Client: The target is a DUF4248 domain-containing protein from Aquimarina. Its sequence is: MSGTIGKTNKRYKAVSKTVLHQAYQCSPYTFRQWIKKINRKLGSYSGGLYTPKQVKIIIDHLGEPPLLEDVIYQSKY
The starting nanobody, numbered sequentially along the chain, is: QVQLQESGGGLVQAGGSLRLSCAASGSISSDNLVGWYRQAPGKQREFVAISLGDISNYAGSVKGRFTISRDNAKNTVYLQMNSLEPEDTAVYYCNVNTRSSRYWGQGTQVTVSA

Co-folded model of the target and the binder:
């Protein structure tokens, strides 16, 4: 019995490359290799941040990062 | 749904080796992120190893001593632990992630005596 927090309703943050590869517990070099196949799909990296759309594309490709909480907005109470 | 069960823990003297196994109830593939984490009493869970495809990353404290691997035909993830030190004593948890969910095992105790 596994828990899924808001399967279709997760709201991804705009996050830097650093925040994102740290969420995946990997080096910048490893992260680059892992996303290499989807670079065309990701498009431009602008403003020092991945957009929420780009974050979703990365997660759809790699799976959820172990530190998912660092890349999603928390629920309002 | 994926259920994970760790095994292979136990008591070992410093300098010894153990191999941890993590059996998954569903199929895992080279496209799933897999990892190992550990938690010592009174401490936060800490990263040990992560792997996707043929590329792996390790916490600095275990690099060169621990190796993550997988056998997708057996739906099993492994952690080979060599040159064990008392500081490696912890409950070890395996992790398998998909695009929509993070799965964790129940943990296996590793105790390294001086």
């Amino acid at each position: 019995m596994s828990g899924t927090i808001g399967k279709t309703n997760k709201r991804y943050k705009a996050v830097s490359k650093t925040v994102l590869h740290q969420a995946y517990q990997c080096s910048p070099y490893t992260f680059r290799q892992w996303i290499k196949k989807i670079n065309r799909k990701l498009g431009s990296y602008s403003g020092g941040l991945y957009t929420p759309k780009q974050v979703k594309i990365i997660i759809d490709h790699l799976g959820e990062p172990p530190l998912l909480e660092d890349v999603i907005y928390q629920s309002k109470y | 749904q994926v259920q994970l069960q760790e095994s292979g823990g136990g008591l070992v003297q410093a300098g010894g080796s153990l191999r941890l196994s993590c059996a998954a109830s569903g199929s895992i593939s080279s496209d799933n992120l897999v990892g190992w984490y550990r938690q010592a009493p009174g401490k936060q869970r800490e990263f040990v190893a992560i792997s996707l495809g043929d590329i792996s990353n390790y916490a600095g404290s275990v690099k060169g001593r621990f190796t993550i691997s997988r056998d997708n035909a057996k739906n099993t993830v492994y952690l080979q632990m060599n040159s064990l030190e008392p500081e490696d004593t912890a409950v070890y948890y395996c992790n398998v992630n998909t695009r929509s969910s993070r799965y964790w095992g129940q943990g296996t105790q590793v105790t390294v005596s001086a």
Are the results we'll discuss measured?

Consultant: No. The structures and the changes in binding are all computed predictions, and nothing here has been measured.

Client: Then take the first mutant, D31V with S100F. How does it compare with the starting nanobody?

Consultant: Predicted binding is improved, and both edits carry forward into the new reference. Position 31, in CDR1, matters little to the contacts: Asp31 only grazes the target's Leu62, and Val31 has no steady partner. In CDR3, Ser100 offers a backbone hydrogen bond to the target's Lys10. Phe100 keeps that bond and also lies against the target's Lys7. The larger side chain probably helps by covering more surface, but the edits are not tested separately. There is some reshuffling too: binder Ile55 gains a backbone hydrogen bond to the target's Trp34, while Leu52 loses its own bond there and Ser101 loses one to Glu64.

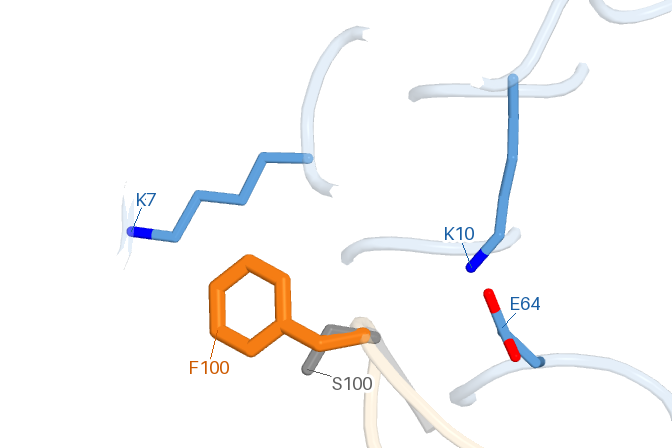
Close-up of S100F, with the old side chain in gray, the new one in orange and the target's Lys7, Lys10 and Glu64 in blue. Each close-up shows one of several predicted models, with close polar atoms joined by dashes; the description keeps to bonds found in a majority of the models.

Client: Next is L33W in CDR1, together with R102S in CDR3. What do the predictions say?

Consultant: This mutant is a much poorer predicted binder, so the reference stands. In the reference, Leu33 sits against the target's Tyr24, Trp34 and Pro66. Arg102 does several jobs: its side chain hydrogen-bonds to the backbone of Pro66, rests on Pro66 and Leu68, and forms a salt bridge with Glu69. With both edits made, the model no longer settles on a reliable binding pose, so there are no new contacts to read. Serine is too short and uncharged to replace what arginine does, which may account for much of the loss, but the share due to Trp33 is unknown.

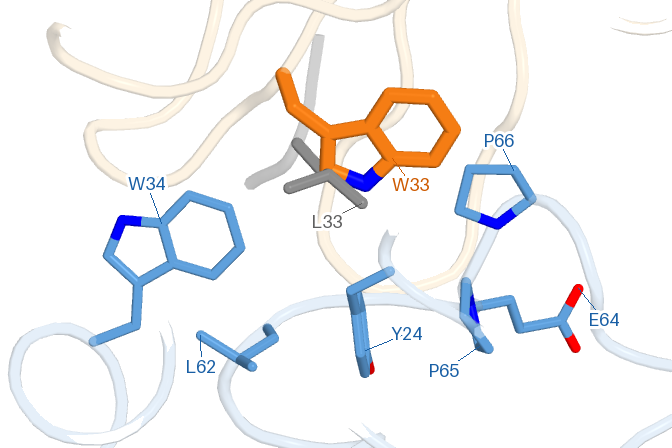
Close-up of L33W, with the target's Tyr24, Trp34, Leu62, Glu64, Pro65 and Pro66.

Client: What about N95S, at the start of CDR3?

Consultant: Predicted binding is greatly reduced, and the edit is dropped. That is surprising from the contacts alone, because Asn95 makes only a marginal touch on the target's Pro66. With Ser95 the predicted pose becomes unreliable. The contacts don't explain why so small a swap costs so much.

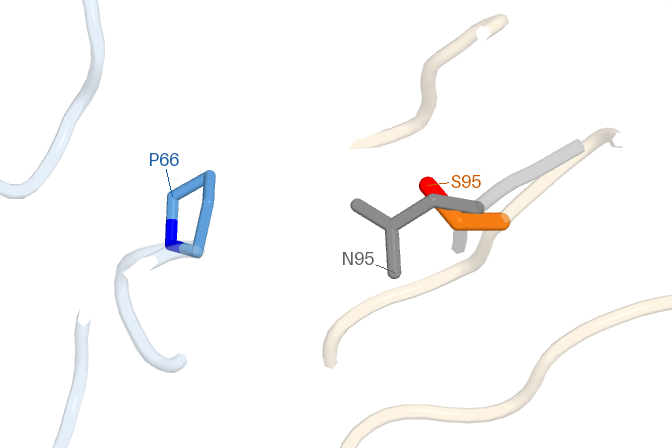
Close-up of N95S, with the target's Pro66.

Client: And S56D, in CDR2?

Consultant: It is a poorer predicted binder than the reference, which stays as it is. Ser56 lies at the edge, just reaching the target's Thr30, and Asp56 has no lasting contact at all. Elsewhere the mutant even gains: the side chain of binder Asn32 hydrogen-bonds to the backbone of the target's His61, and Tyr37 both bonds to and rests on Gln25. Those additions don't rescue the prediction, and the contacts offer no clear reason for the loss.

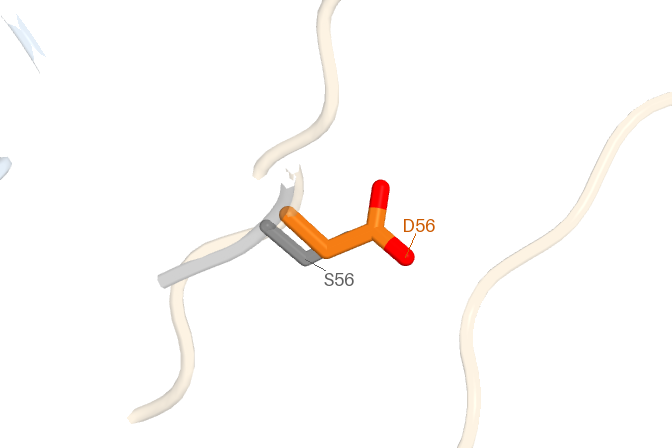
Close-up of S56D, where no target residue is close enough to be drawn.

Client: Now a pair: N57I in CDR2 and R99L in CDR3. Does the mutant hold up?

Consultant: No, predicted binding drops sharply, and neither edit is kept. Asn57 sits against the target's Cys26, and Arg99 against the target's Asp60. Both replacements are greasy, and the model finds no dependable pose for the mutant. A plausible reading is that Leu99 gives up a positive charge beside an acidic residue, while Ile57 gives up a polar group. Since the two edits arrive together, the blame can't be divided.

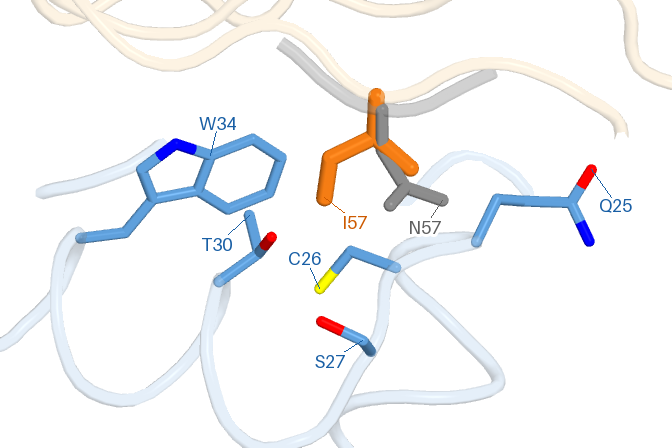
Close-up of N57I laid onto the earlier design's pose, with the target's Gln25, Cys26, Ser27, Thr30 and Trp34.

Client: Suppose position 57 changes alone, as N57P?

Consultant: Predicted binding is again far weaker, and the reference is unchanged. The whole binder shifts on the target. Pro57 now leans on the target's Trp34 instead of Cys26, and several hydrophobic contacts disappear: Leu33 leaves Tyr24, Phe47 leaves Gln25 and Ile50 leaves Pro66. New hydrogen bonds from Asn32 to the backbone of His61, and from Tyr37 to the backbone of Tyr24, don't make up for this. Proline is rigid and its side chain cannot hydrogen-bond, so it is probably a poor fit for this spot.

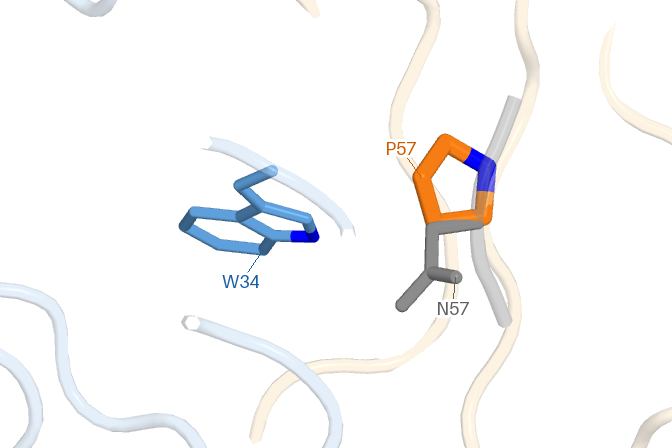
Close-up of N57P, with the old binder laid onto the new pose and the target's Trp34.

Client: And N57D, at the same position?

Consultant: This mutant is a better predicted binder, and Asp57 joins the reference. Where Asn57 only rests on the target's Cys26, Asp57 touches both Cys26 and Thr30. Its side chain also hydrogen-bonds to the backbone of Ser27 and to the side chains of Ser27 and Thr30. A small acidic group likely suits this patch because the target's hydroxyl groups there can pair with it. Asn32 also picks up a hydrogen bond to the backbone of His61.

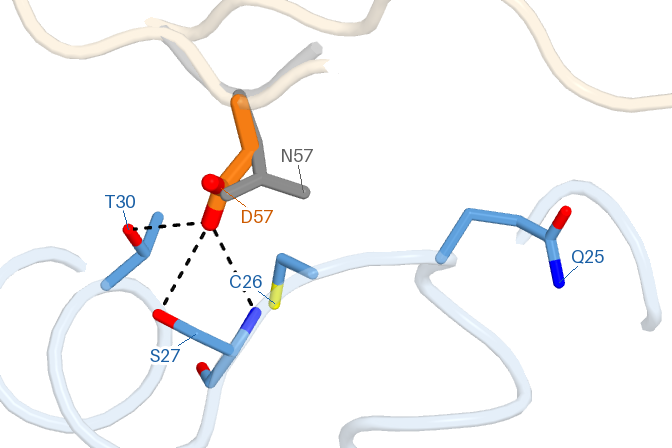
Close-up of N57D, with the target's Gln25, Cys26, Ser27 and Thr30.

Client: Back to CDR3, with R102D. What becomes of the arginine's role?

Consultant: It is lost, and predicted binding falls steeply; the reference keeps Arg102. That arginine holds the backbone of the target's Pro66, covers Pro66 and Leu68, and pairs with Glu69. Asp102 reverses the charge, so it would be expected to repel Glu69 rather than attract it. The model no longer gives a trustworthy pose.

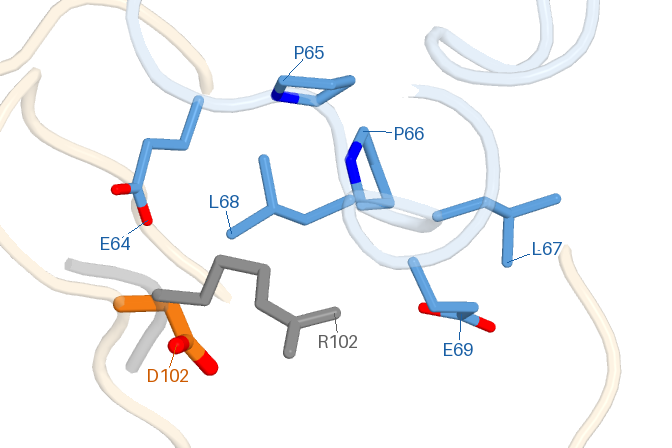
Close-up of R102D, with the target's Glu64, Pro65, Pro66, Leu67, Leu68 and Glu69.

Client: The next mutant combines N32K in CDR1 with D57N, which returns position 57 to its original residue. Which way does it go?

Consultant: Predicted binding is reduced, so Asn32 and Asp57 both stay. Lys32 is not idle: it hydrogen-bonds to the backbone of the target's Asp60 and lies along His61, Leu62 and Gly63, whereas Asn32 bonds to the backbone of His61 and touches Leu62. At position 57, Asn keeps the bond to the backbone of Ser27 and the contacts with Cys26 and Thr30, but loses the bonds to the side chains of Ser27 and Thr30. That loss fits the poorer result, though the effect of Lys32 can't be separated from it.

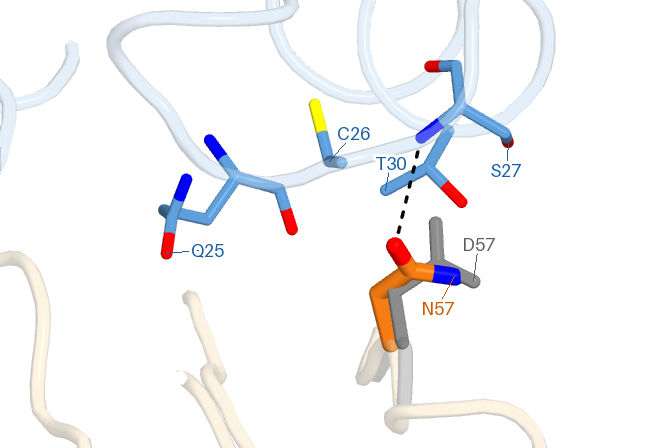
Close-up of D57N, with the target's Gln25, Cys26, Ser27 and Thr30.

Client: If charge matters at position 102, does R102K preserve binding?

Consultant: Not in the predictions: the mutant is a far poorer predicted binder, and Arg102 remains. Lys102 still bonds to the backbone of the target's Pro66 and rests on that residue, but its contact with Leu68 and the salt bridge with Glu69 are gone. Binder Asn97 also loses its side-chain hydrogen bond to the backbone of Glu64. A positive charge alone seems not to be enough; arginine's larger, flatter end group probably lets it serve several partners at once.

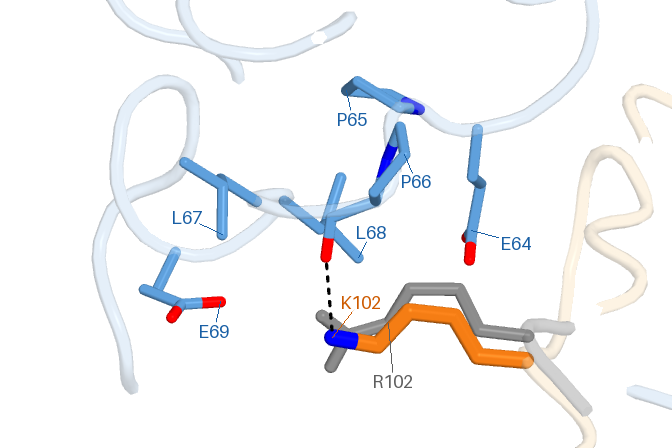
Close-up of R102K, with the target's Glu64, Pro65, Pro66, Leu67, Leu68 and Glu69.

Client: What does R99I do, now without a partner edit?

Consultant: It reduces predicted binding, and Arg99 stays in the reference. Arg99 lies against the target's Asp60 and forms a salt bridge with it. Ile99 still touches Asp60 but has no charge to offer. Losing that attraction is the likely cause.

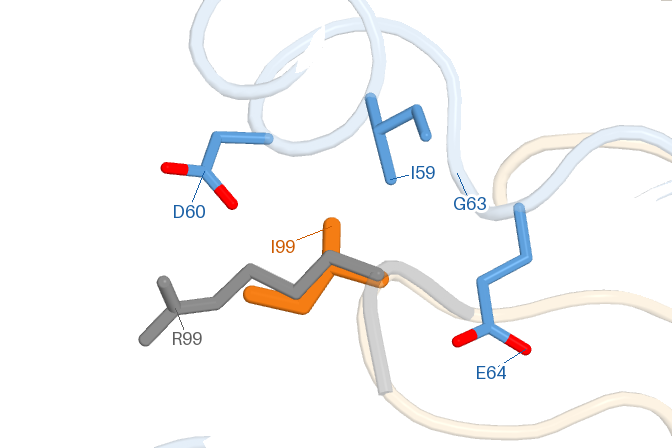
Close-up of R99I, with the target's Ile59, Asp60, Gly63 and Glu64.

Client: And F100Y, which adds a hydroxyl group to the aromatic ring in CDR3?

Consultant: Predicted binding is essentially unchanged, so the reference keeps Phe100. Both residues make the backbone hydrogen bond to the target's Lys10, and Tyr100 also rests on Lys7. The extra hydroxyl finds no hydrogen-bond partner on the target, which fits the neutral result. Either aromatic ring appears acceptable here.

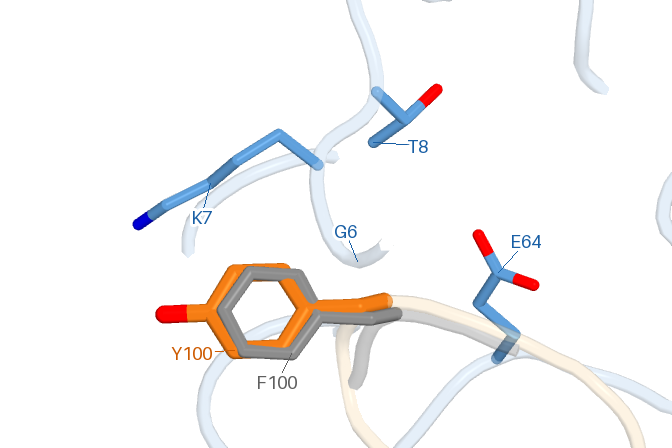
Close-up of F100Y, with the target's Gly6, Lys7, Thr8 and Glu64.

Client: Consider L33G in CDR1 with L52F in CDR2. One side chain vanishes and another grows. What is the net effect?

Consultant: A large loss of predicted binding, with neither edit adopted. Leu33 covers the target's Tyr24 and Trp34, while Gly33 only brushes Leu62. Phe52 reaches further than Leu52, touching His61 and Leu62 as well as Trp34. Asn97, however, loses its side-chain bond to the backbone of Glu64. Glycine has no side chain to cover the target's aromatic residues, so the loss at position 33 may outweigh the gain at 52, but this mutant alone can't prove it.

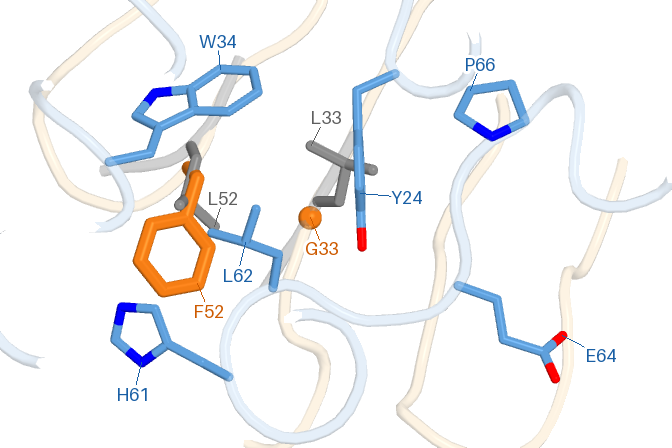
Close-up of L33G and L52F, with the target's Tyr24, Trp34, His61, Leu62, Glu64 and Pro66.

Client: Position 57 once more, with D57H. Can histidine do aspartate's work?

Consultant: It makes a poorer predicted binder, and Asp57 is retained. His57 rests on the target's Cys26 and Ser27, but every hydrogen bond Asp57 makes to Ser27 and Thr30 disappears, along with the contact with Thr30. Histidine is bulkier and lacks the acidic group, which probably explains the drop.

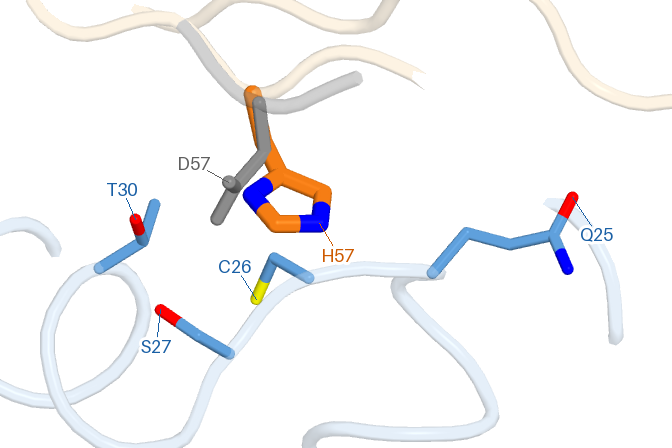
Close-up of D57H, with the target's Gln25, Cys26, Ser27 and Thr30.

Client: What about I55V and D57K, both in CDR2?

Consultant: Predicted binding is severely reduced, and the reference stands. Ile55 sits against the target's Thr30, Gln33 and Trp34, beside the hydrogen bonds of Asp57. The mutant has no reliable pose. Lys57 replaces a negative charge with a positive one, a drastic change at a spot where aspartate is well satisfied, whereas valine is only slightly smaller than isoleucine. Lysine is therefore the likelier culprit, but Val55 isn't tested by itself.

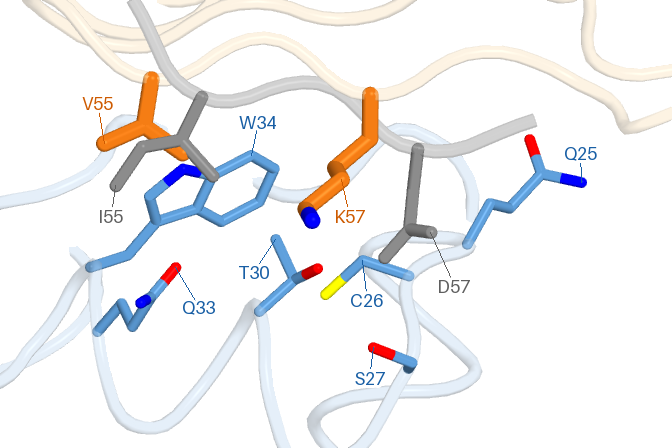
Close-up of D57K and I55V, with the target's Gln25, Cys26, Ser27, Thr30, Gln33 and Trp34.

Client: In CDR3, how does N97S fare?

Consultant: Far worse than the reference in predicted binding, so Asn97 stays. Yet the contacts look much alike. Asn97 uses its side chain to bond to the backbone of the target's Glu64 and rests on that residue; Ser97 does both and touches Gly63 too. The listed contacts therefore don't account for the size of the loss.

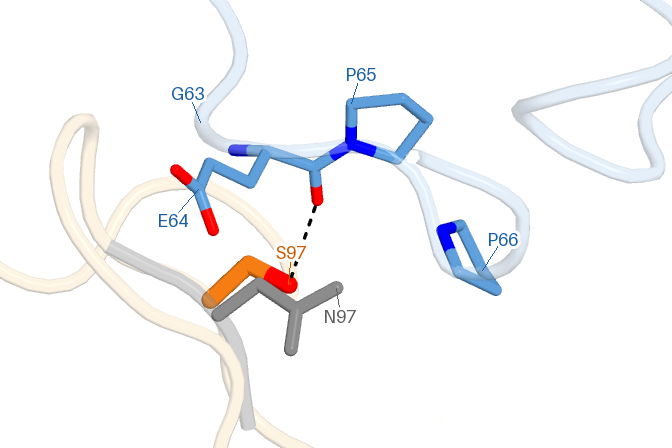
Close-up of N97S, with the target's Gly63, Glu64, Pro65 and Pro66.

Client: And N97H, with a larger side chain at that position?

Consultant: Predicted binding is again much reduced, and the edit is rejected. His97 keeps the bond to the backbone of Glu64 and adds contact with Pro66. Even Leu33 and Phe100 gain neighbors, the target's Leu62 and Thr8. More contacts, in this case, don't mean better predicted binding, and they leave the result unexplained.

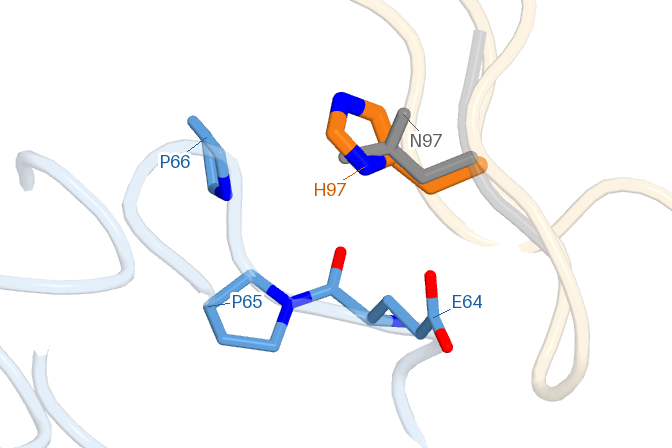
Close-up of N97H, with the target's Glu64, Pro65 and Pro66.

Client: Finally, L52W in CDR2. What does tryptophan do there?

Consultant: It improves predicted binding, and Trp52 enters the reference. Leu52 touches only the target's Trp34. Trp52 covers Trp34, His61 and Leu62, and adds a backbone hydrogen bond to Trp34. Phe100 also reaches Gly6, though Asn32 loses its bond to the backbone of His61. A broad aromatic side chain likely suits this largely aromatic and greasy patch.

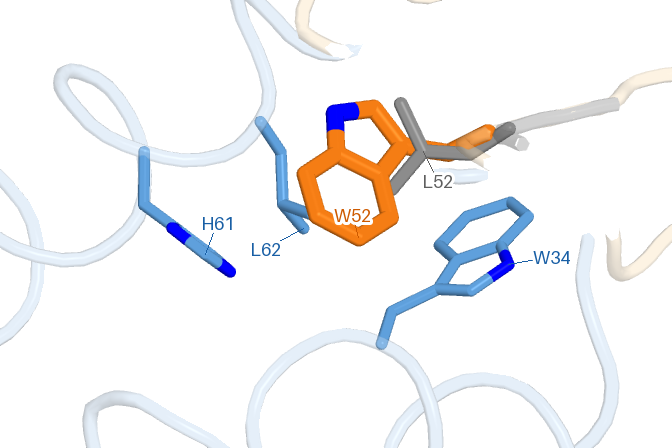
Close-up of L52W, with the target's Trp34, His61 and Leu62.

Client: So which design is the overall best?

Consultant: The last reference, which carries D31V, L52W, N57D and S100F. It is a far better predicted binder than the starting nanobody. Its sequence is: QVQLQESGGGLVQAGGSLRLSCAASGSISSVNLVGWYRQAPGKQREFVAISWGDISDYAGSVKGRFTISRDNAKNTVYLQMNSLEPEDTAVYYCNVNTRFSRYWGQGTQVTVSA

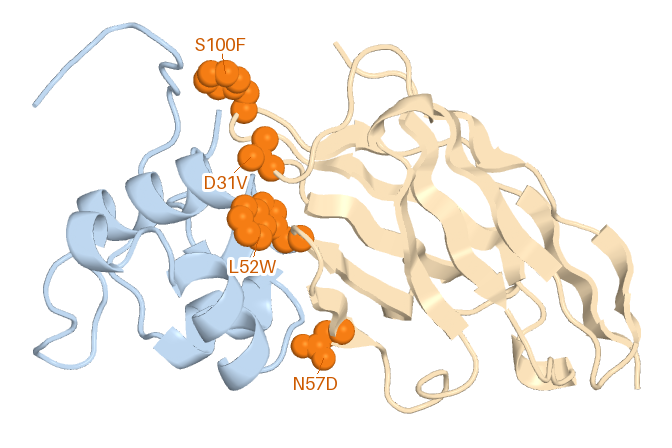
The whole final complex, with the target in pale blue, the binder in pale orange and the side chains that differ from the start as orange spheres.

Client: What, then, does this target want from a binder?

Consultant: The predictions favor a greasy center with polar and charged anchors around it. At the center is the target's Trp34, covered by binder Leu33, Ile50, Trp52 and Ile55. Position 52 rewards a large aromatic. Leu33 looks worth keeping, although Trp33 and Gly33 are tried only alongside other edits; the evidence on Val55 is equally mixed.

Around that center, position 57 favors a small acidic side chain facing the target's Ser27 and Thr30. Asparagine does less well there, histidine and proline lose binding, and isoleucine and lysine appear only in failing pairs. Position 102 needs arginine itself, for Pro66, Leu68 and Glu69; neither lysine nor aspartate substitutes. Position 99 favors a positive charge near Asp60. Position 100 accepts Phe or Tyr equally.

Asn97 and Asn95 are best left alone, even though the contacts don't show why, and Asp is best avoided at position 56. The broader lesson is to match the target's charges, cover its Trp34 generously, and not to trust a contact count by itself.